The target, a ketosteroid isomerase family protein from Cyanophyceae: MNSSTDLSTASENAIAGVLSPTILRYFETLNAEAFQLTARLFAETGKLYPPFEGAIVGQEAIAAYLEKEARGMKVLPREGVLQTAEAGTTEIKVMGKVQTALFSINVSWHFKLDAQAKILTAQVKLLAALEELLSLQK

The starting binder, a 65-residue minibinder: MTKEELIQLKENLAEARDKFTDKFLEAIENNKDSKEISIFRSSFRLMSKAFESQMEEIEELLKEQ

Predicted complex (target, then binder):
């Protein structure tokens, strides 16, 4: 087994301030468009909140949503901050970008993990500052 | 921010939204009958919602004037 491949993968997927393997794998599988694997990272009743939408609940619905809406997108997480770490739950906020076929924009992800490191909620917000939206027409 | 600055910002944002819409329509036209059409639609819908959210925020600020 080629250990350089492991180092390269870990280096390319490293996110400053994020130690959770679940969150690292969320972005890895999303970028690989392995949406069933992405969905399995959620607790059975886990929730995904896409930008400007209500909750998508459960692994099957999340996989179907990502298959329909997330193809062709690349997520570029840059840094994360542990918000809370209490018995039974962990909250982490990640900042970065999303690149789509038509645009690139800043994004935040807010993750809440259970004690088994499964995703209870993942909330995705576009950080669409006025200057950034105005620049998209260029 | 003054009322006039908010009105101008709203107009500039509407122009940017219109130009982004033109970019999307061009992409659709250039990719007719492609499986990739849904990718362009998903991207457009997402950014259209971002423009709408910002427009609503400006409208709320204008009501406070």

The site is largely hydrophobic. Target loops present F52, A101, L102 and F103, its strands contribute I105 and L126, and a helical stretch adds L130, L133, L134 and L136. Polar target residues include E53, E69 and T100. The binder meets this surface with two helices, and the starting sequence serves as the first lead. All structures and effects here come from computational prediction, so real binding may differ.

## Step 1: K49G and I58V

Together, K49G and I58V in helix 2 are predicted to diminish binding. Binder K49 rests against target F52 and forms a salt bridge with target E53, while binder I58 has no consistent contact. The variant cannot be placed reliably on the target. Glycine removes the lysine side chain and tends to weaken helices, but the valine may share the blame.

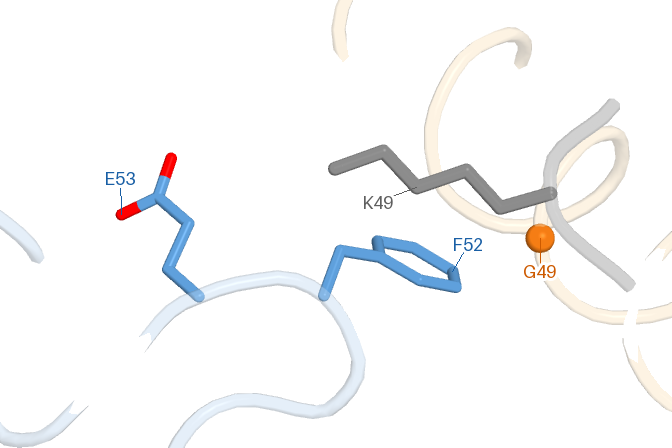
K49G beside target F52 and E53, with the old side chain in gray, the new in orange and target residues in blue. Throughout, dashed lines are the polar contacts of just the one model drawn; a bond that most other predictions lack is treated as absent in the text.

## Step 2: A16V and A50L

Combining A16V in helix 1 with A50L in helix 2 is predicted to boost binding greatly. Binder A50 touches only target F52, whereas leucine also reaches target I105, L126, A128 and L133. Binder V16 keeps target L134 and adds Q137. Filling a hydrophobic hollow at position 50 is a plausible explanation, though neither mutation is tested alone. Both are carried into the current lead.

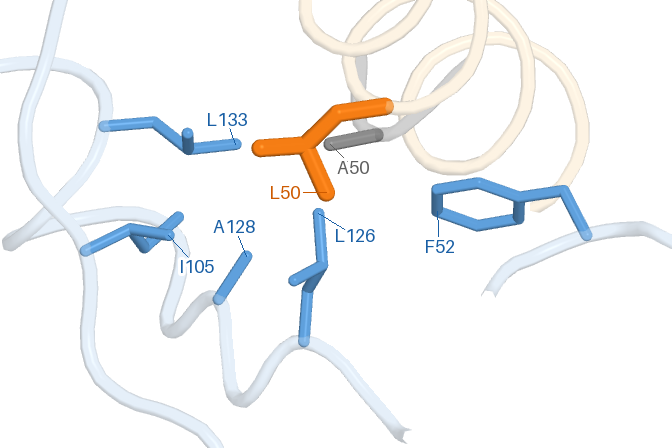
A50L among target F52, I105, L126, A128 and L133.

## Step 3: L13T and L46A

With L13T in helix 1 and L46A in helix 2, predicted binding diminishes sharply. In the current lead, binder L13 lies against target L133 and L134, and binder L46 nestles among target P51, F52, F103 and L126. No dependable binding arrangement emerges for the variant. Shortening both leucines probably removes too much hydrophobic surface, and both are retained.

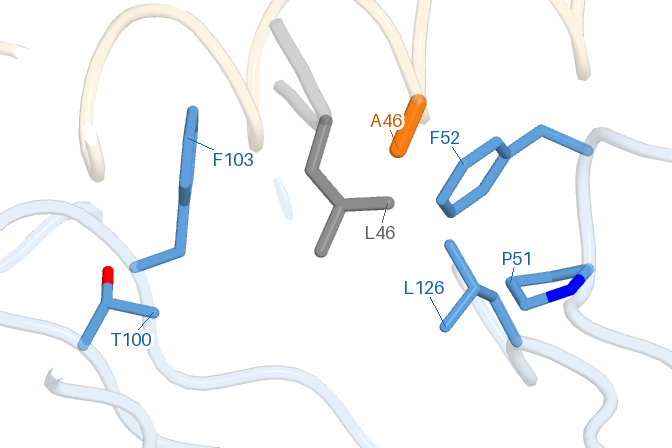
L46A with target P51, F52, T100, F103 and L126.

## Step 4: L50F

On its own, L50F in helix 2 is predicted to diminish binding greatly. Phenylalanine meets the same target residues as leucine, but binder S43 loses target A101 and binder Q54 loses target L133. The rigid ring may fit poorly and shift the helix. Touching the same neighbors does not guarantee an equally good fit, and leucine stays.

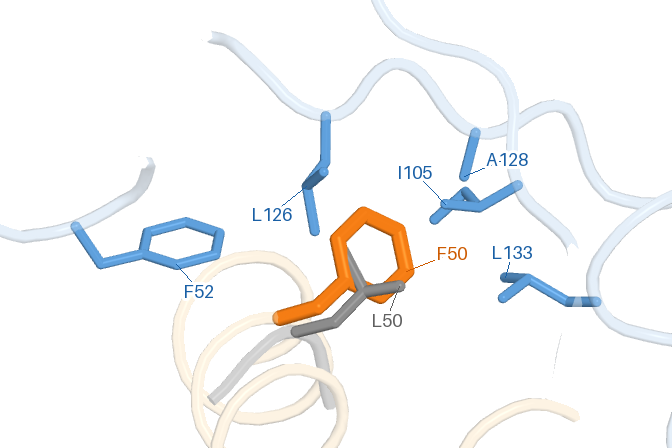
L50F surrounded by target F52, I105, L126, A128 and L133.

## Step 5: F20W and F24L

The helix 1 pair F20W and F24L is expected to diminish binding by a large margin. Binder F20 contacts target L102, F103 and L136. Tryptophan gives up F103 while gaining a hydrogen bond to the L136 backbone. At binder position 24, leucine loses the phenylalanine's hold on target L102. The new bond apparently cannot offset the lost packing, and neither mutation is kept.

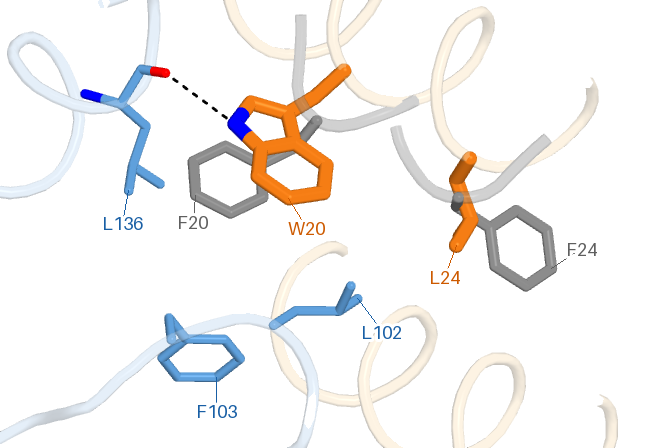
F20W and F24L near target L102, F103 and L136.

## Step 6: M47G and L50I

Making M47G and L50I in helix 2 is predicted to boost binding. Binder M47 lies against target F103 and L136, whereas glycine only grazes F103. Binder I50 keeps target F52, I105 and L126, picks up F103, and lets go of A128 and L133. Removing the methionine might make room for isoleucine's branch, but the contacts do not clearly explain the gain. Both mutations join the current lead.

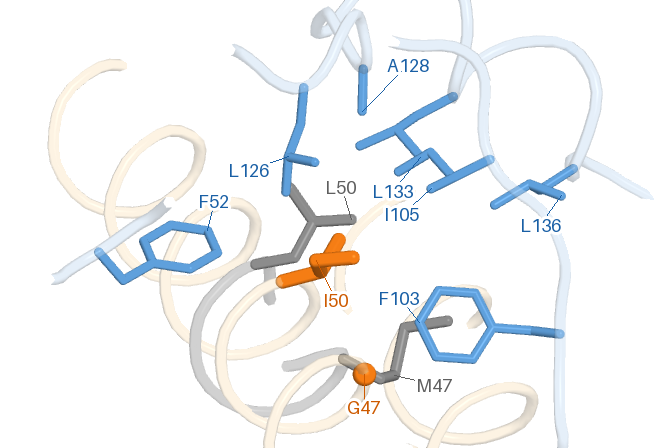
L50I and M47G with target F52, F103, I105, L126, A128, L133 and L136.

## Step 7: F20Y and K23L

Introducing F20Y and K23L into helix 1 greatly diminishes predicted binding. Tyrosine preserves the ring's contacts with target L102 and F103. Binder K23 both leans on target L102 and hydrogen bonds to its backbone, while leucine only brushes that residue. Losing this bond is a likely cost, although the tyrosine hydroxyl could also be unfavorable. The current lead stands.

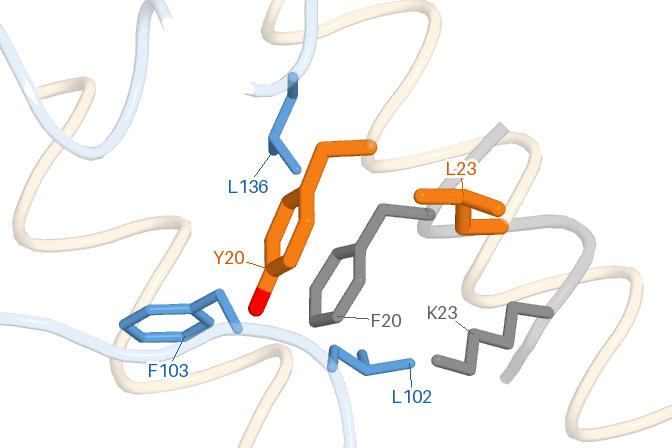
F20Y and K23L beside target L102, F103 and L136.

## Step 8: M1L and S43Q

M1L at the binder's N terminus and S43Q in helix 2 are jointly predicted to diminish binding. Position 1 has no lasting contact either way. Binder S43 hydrogen bonds to target T100 and the L102 backbone, whereas glutamine bonds to the backbone of target G72. Binder K23 also loses its backbone bond, suggesting that the longer side chain disturbs the fit around this loop. Both mutations are dropped.

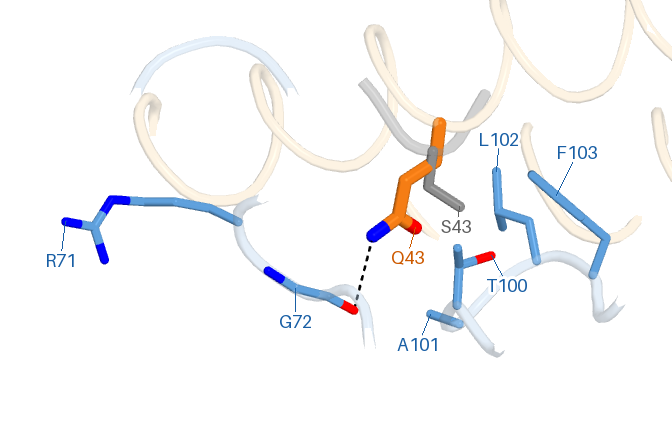
S43Q among target R71, G72, T100, A101, L102 and F103.

## Step 9: K10R and Q54K

K10R in helix 1 and Q54K in helix 2 leave predicted binding about the same. Neither residue at binder position 10 steadily engages the target. Lysine at 54 keeps glutamine's contact with target L133 and adds L130, presumably through its hydrocarbon stem. That brings no evident benefit, and the current lead is unchanged.

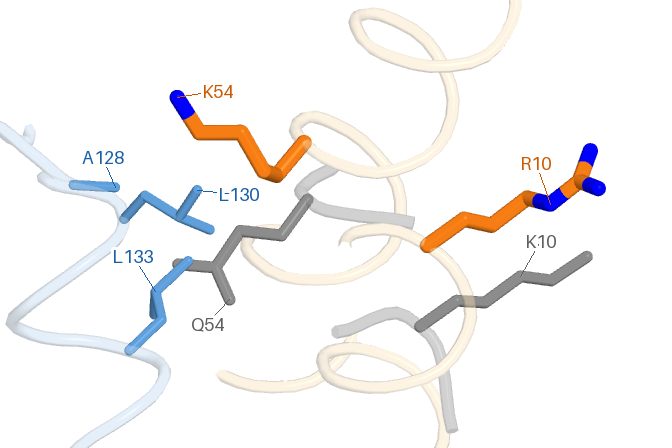
Q54K and K10R, shown with target A128, L130 and L133.

## Step 10: R45I and L46E

The adjacent helix 2 mutations R45I and L46E are predicted to diminish binding severely. Binder R45 forms a salt bridge with target E69, and binder L46 sits against target F52 and F103. The variant's placement is too uncertain to assign contacts. Isoleucine cannot make that salt bridge, and glutamate would bring a charge against aromatic rings, so either could be costly. Neither is kept.

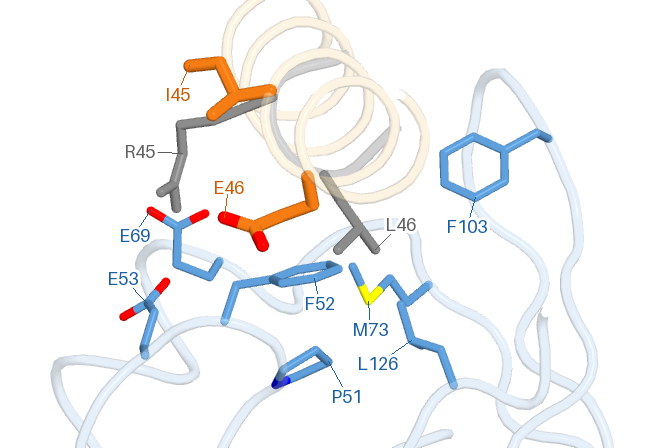
L46E and R45I laid onto the earlier design's pose, with target P51, F52, E53, E69, M73, F103 and L126.

## Step 11: F20Y and I50H

Pairing F20Y in helix 1 with I50H in helix 2 strongly diminishes modelled binding. Tyrosine again retains target L102 and F103. Histidine keeps target F52, I105 and L126 but loses F103, and its polar ring probably suits this hollow poorly. However, F20Y also features in the large drop at step 7, so histidine cannot take sole blame. The pair is discarded.

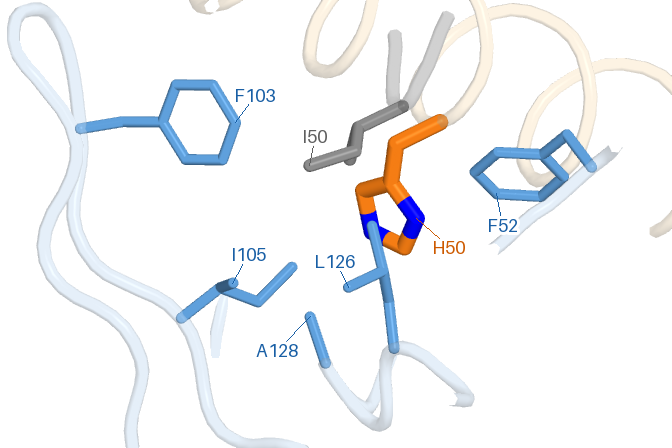
I50H among target F52, F103, I105, L126 and A128.

## Step 12: N12D and Q54K

Predicted binding holds roughly steady with N12D in helix 1 and Q54K in helix 2. Binder position 12 trades a glancing contact with target Q137 for one with L134. Binder K54 keeps target L133 and adds L130 and a hydrogen bond to the A128 backbone. These contacts yield no net gain, and neither mutation goes forward.

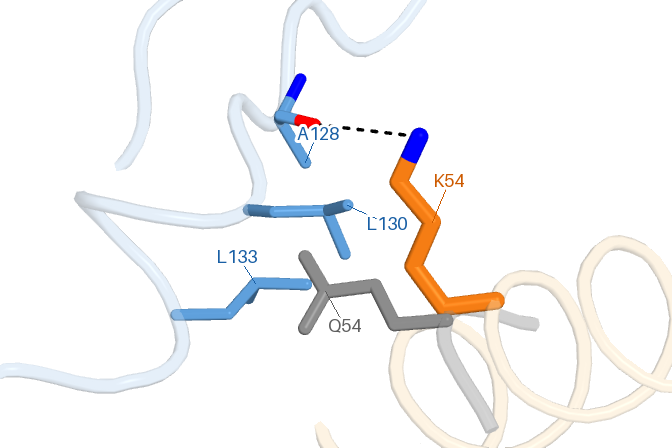
Q54K beside target A128, L130 and L133.

## Step 13: F40P

F40P in helix 2 is predicted to diminish binding. The binder's phenylalanine rests on target A101 and L102, which proline scarcely reaches. Proline also lacks the backbone NH that supports a helix. These costs seem to outweigh a new hydrogen bond from binder S42 to the backbone of target K68, and the current lead remains.

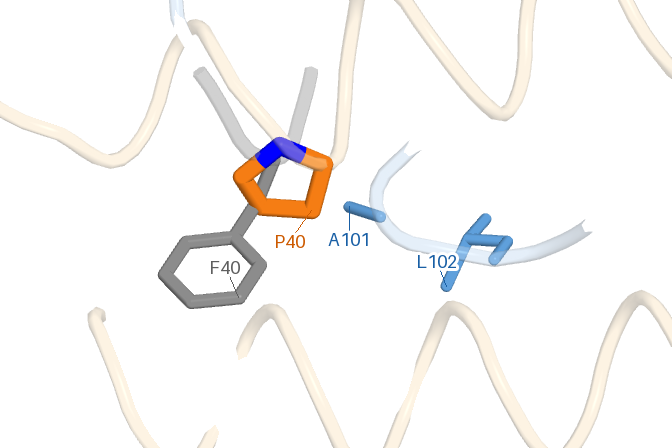
F40P next to target A101 and L102.

## Step 14: K49Q and Q54K

K49Q and Q54K, both in helix 2, make little difference to expected binding. Glutamine at 49 lies against target F52 as lysine does, and binder K54 repeats its contacts from step 12. Position 49 therefore appears not to require a positive charge in this setting. Neither mutation is adopted.

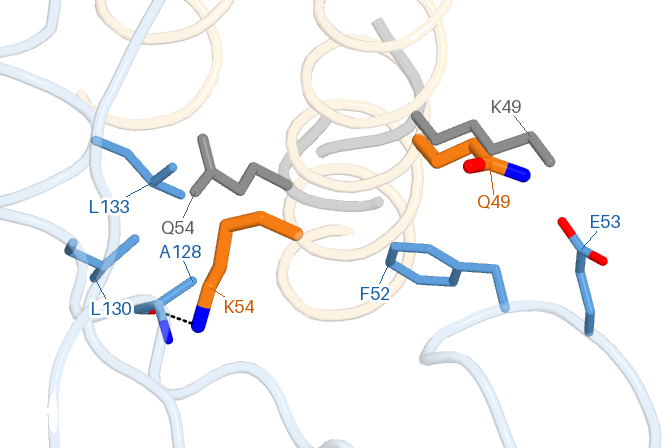
Q54K and K49Q with target F52, E53, A128, L130 and L133.

## Step 15: Q54K

Alone, Q54K leaves predicted binding essentially unchanged. The lysine again adds target L130 and a bond to the A128 backbone, perhaps only repaying the cost of shedding water. This result suggests that its partner mutations in steps 9, 12 and 14 are also close to neutral. The current lead keeps glutamine.

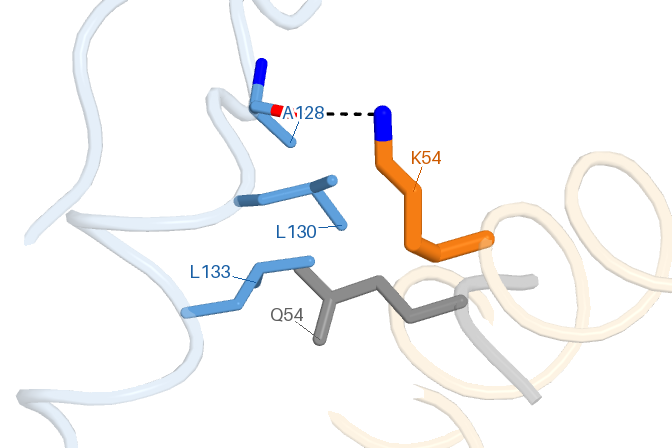
Q54K near target A128, L130 and L133.

## Step 16: F40Y

F40Y in helix 2 is predicted to boost binding. Tyrosine rests on target A101 and L102 just as phenylalanine does, and binder L13 regains target L134. No hydrogen bond from the hydroxyl to the target appears, so the local contacts leave the gain unexplained. This variant becomes the current lead.

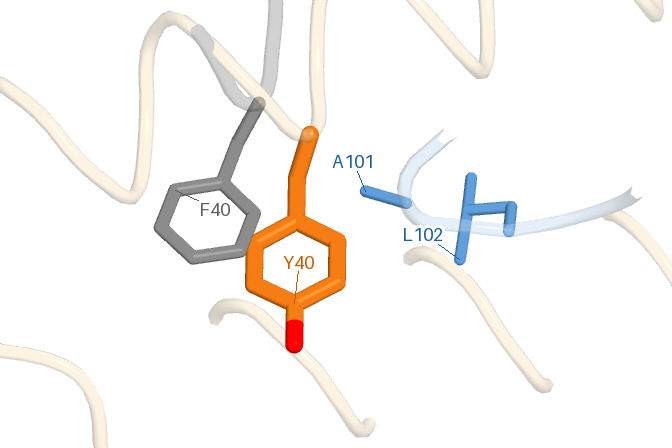
F40Y next to target A101 and L102.

## The resulting design

The best design overall carries A16V, F40Y, M47G and A50I, and is predicted to bind far better than the start, with a confidently modelled interface.

Its sequence: MTKEELIQLKENLAEVRDKFTDKFLEAIENNKDSKEISIYRSSFRLGSKIFESQMEEIEELLKEQ

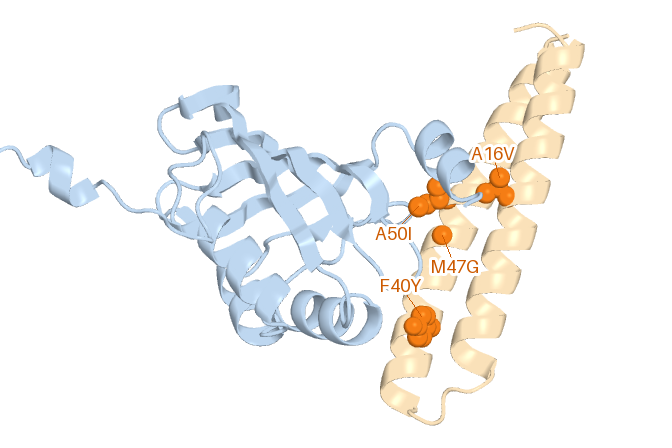
The whole final complex, with the target in pale blue, the binder in pale orange and side chains that differ from the start as orange spheres.

For this target, the predictions favor branched aliphatic side chains at the center: binder L46 against target F52 and F103, and isoleucine or leucine at binder position 50 reaching target I105 and L126. Glycine at 47 is supported only alongside I50. Binder L9, L13 and V16 cover the target's leucine-rich helix.

Around target L102, the predictions favor phenylalanines at binder positions 20 and 24 and tyrosine at 40, with binder K23 and the small S43 hydrogen bonding to the loop backbone. Binder R45 complements target E69, while binder positions 10, 12, 49 and 54 tolerate the polar swaps tried.

The clearest things to avoid are phenylalanine at binder position 50 and proline at 40. Paired mutations also argue, less directly, against shrinking L13, shrinking or charging L46, enlarging F20 or S43, removing the hydrogen bond from K23, and placing glycine at 49 or histidine at 50 in the binder.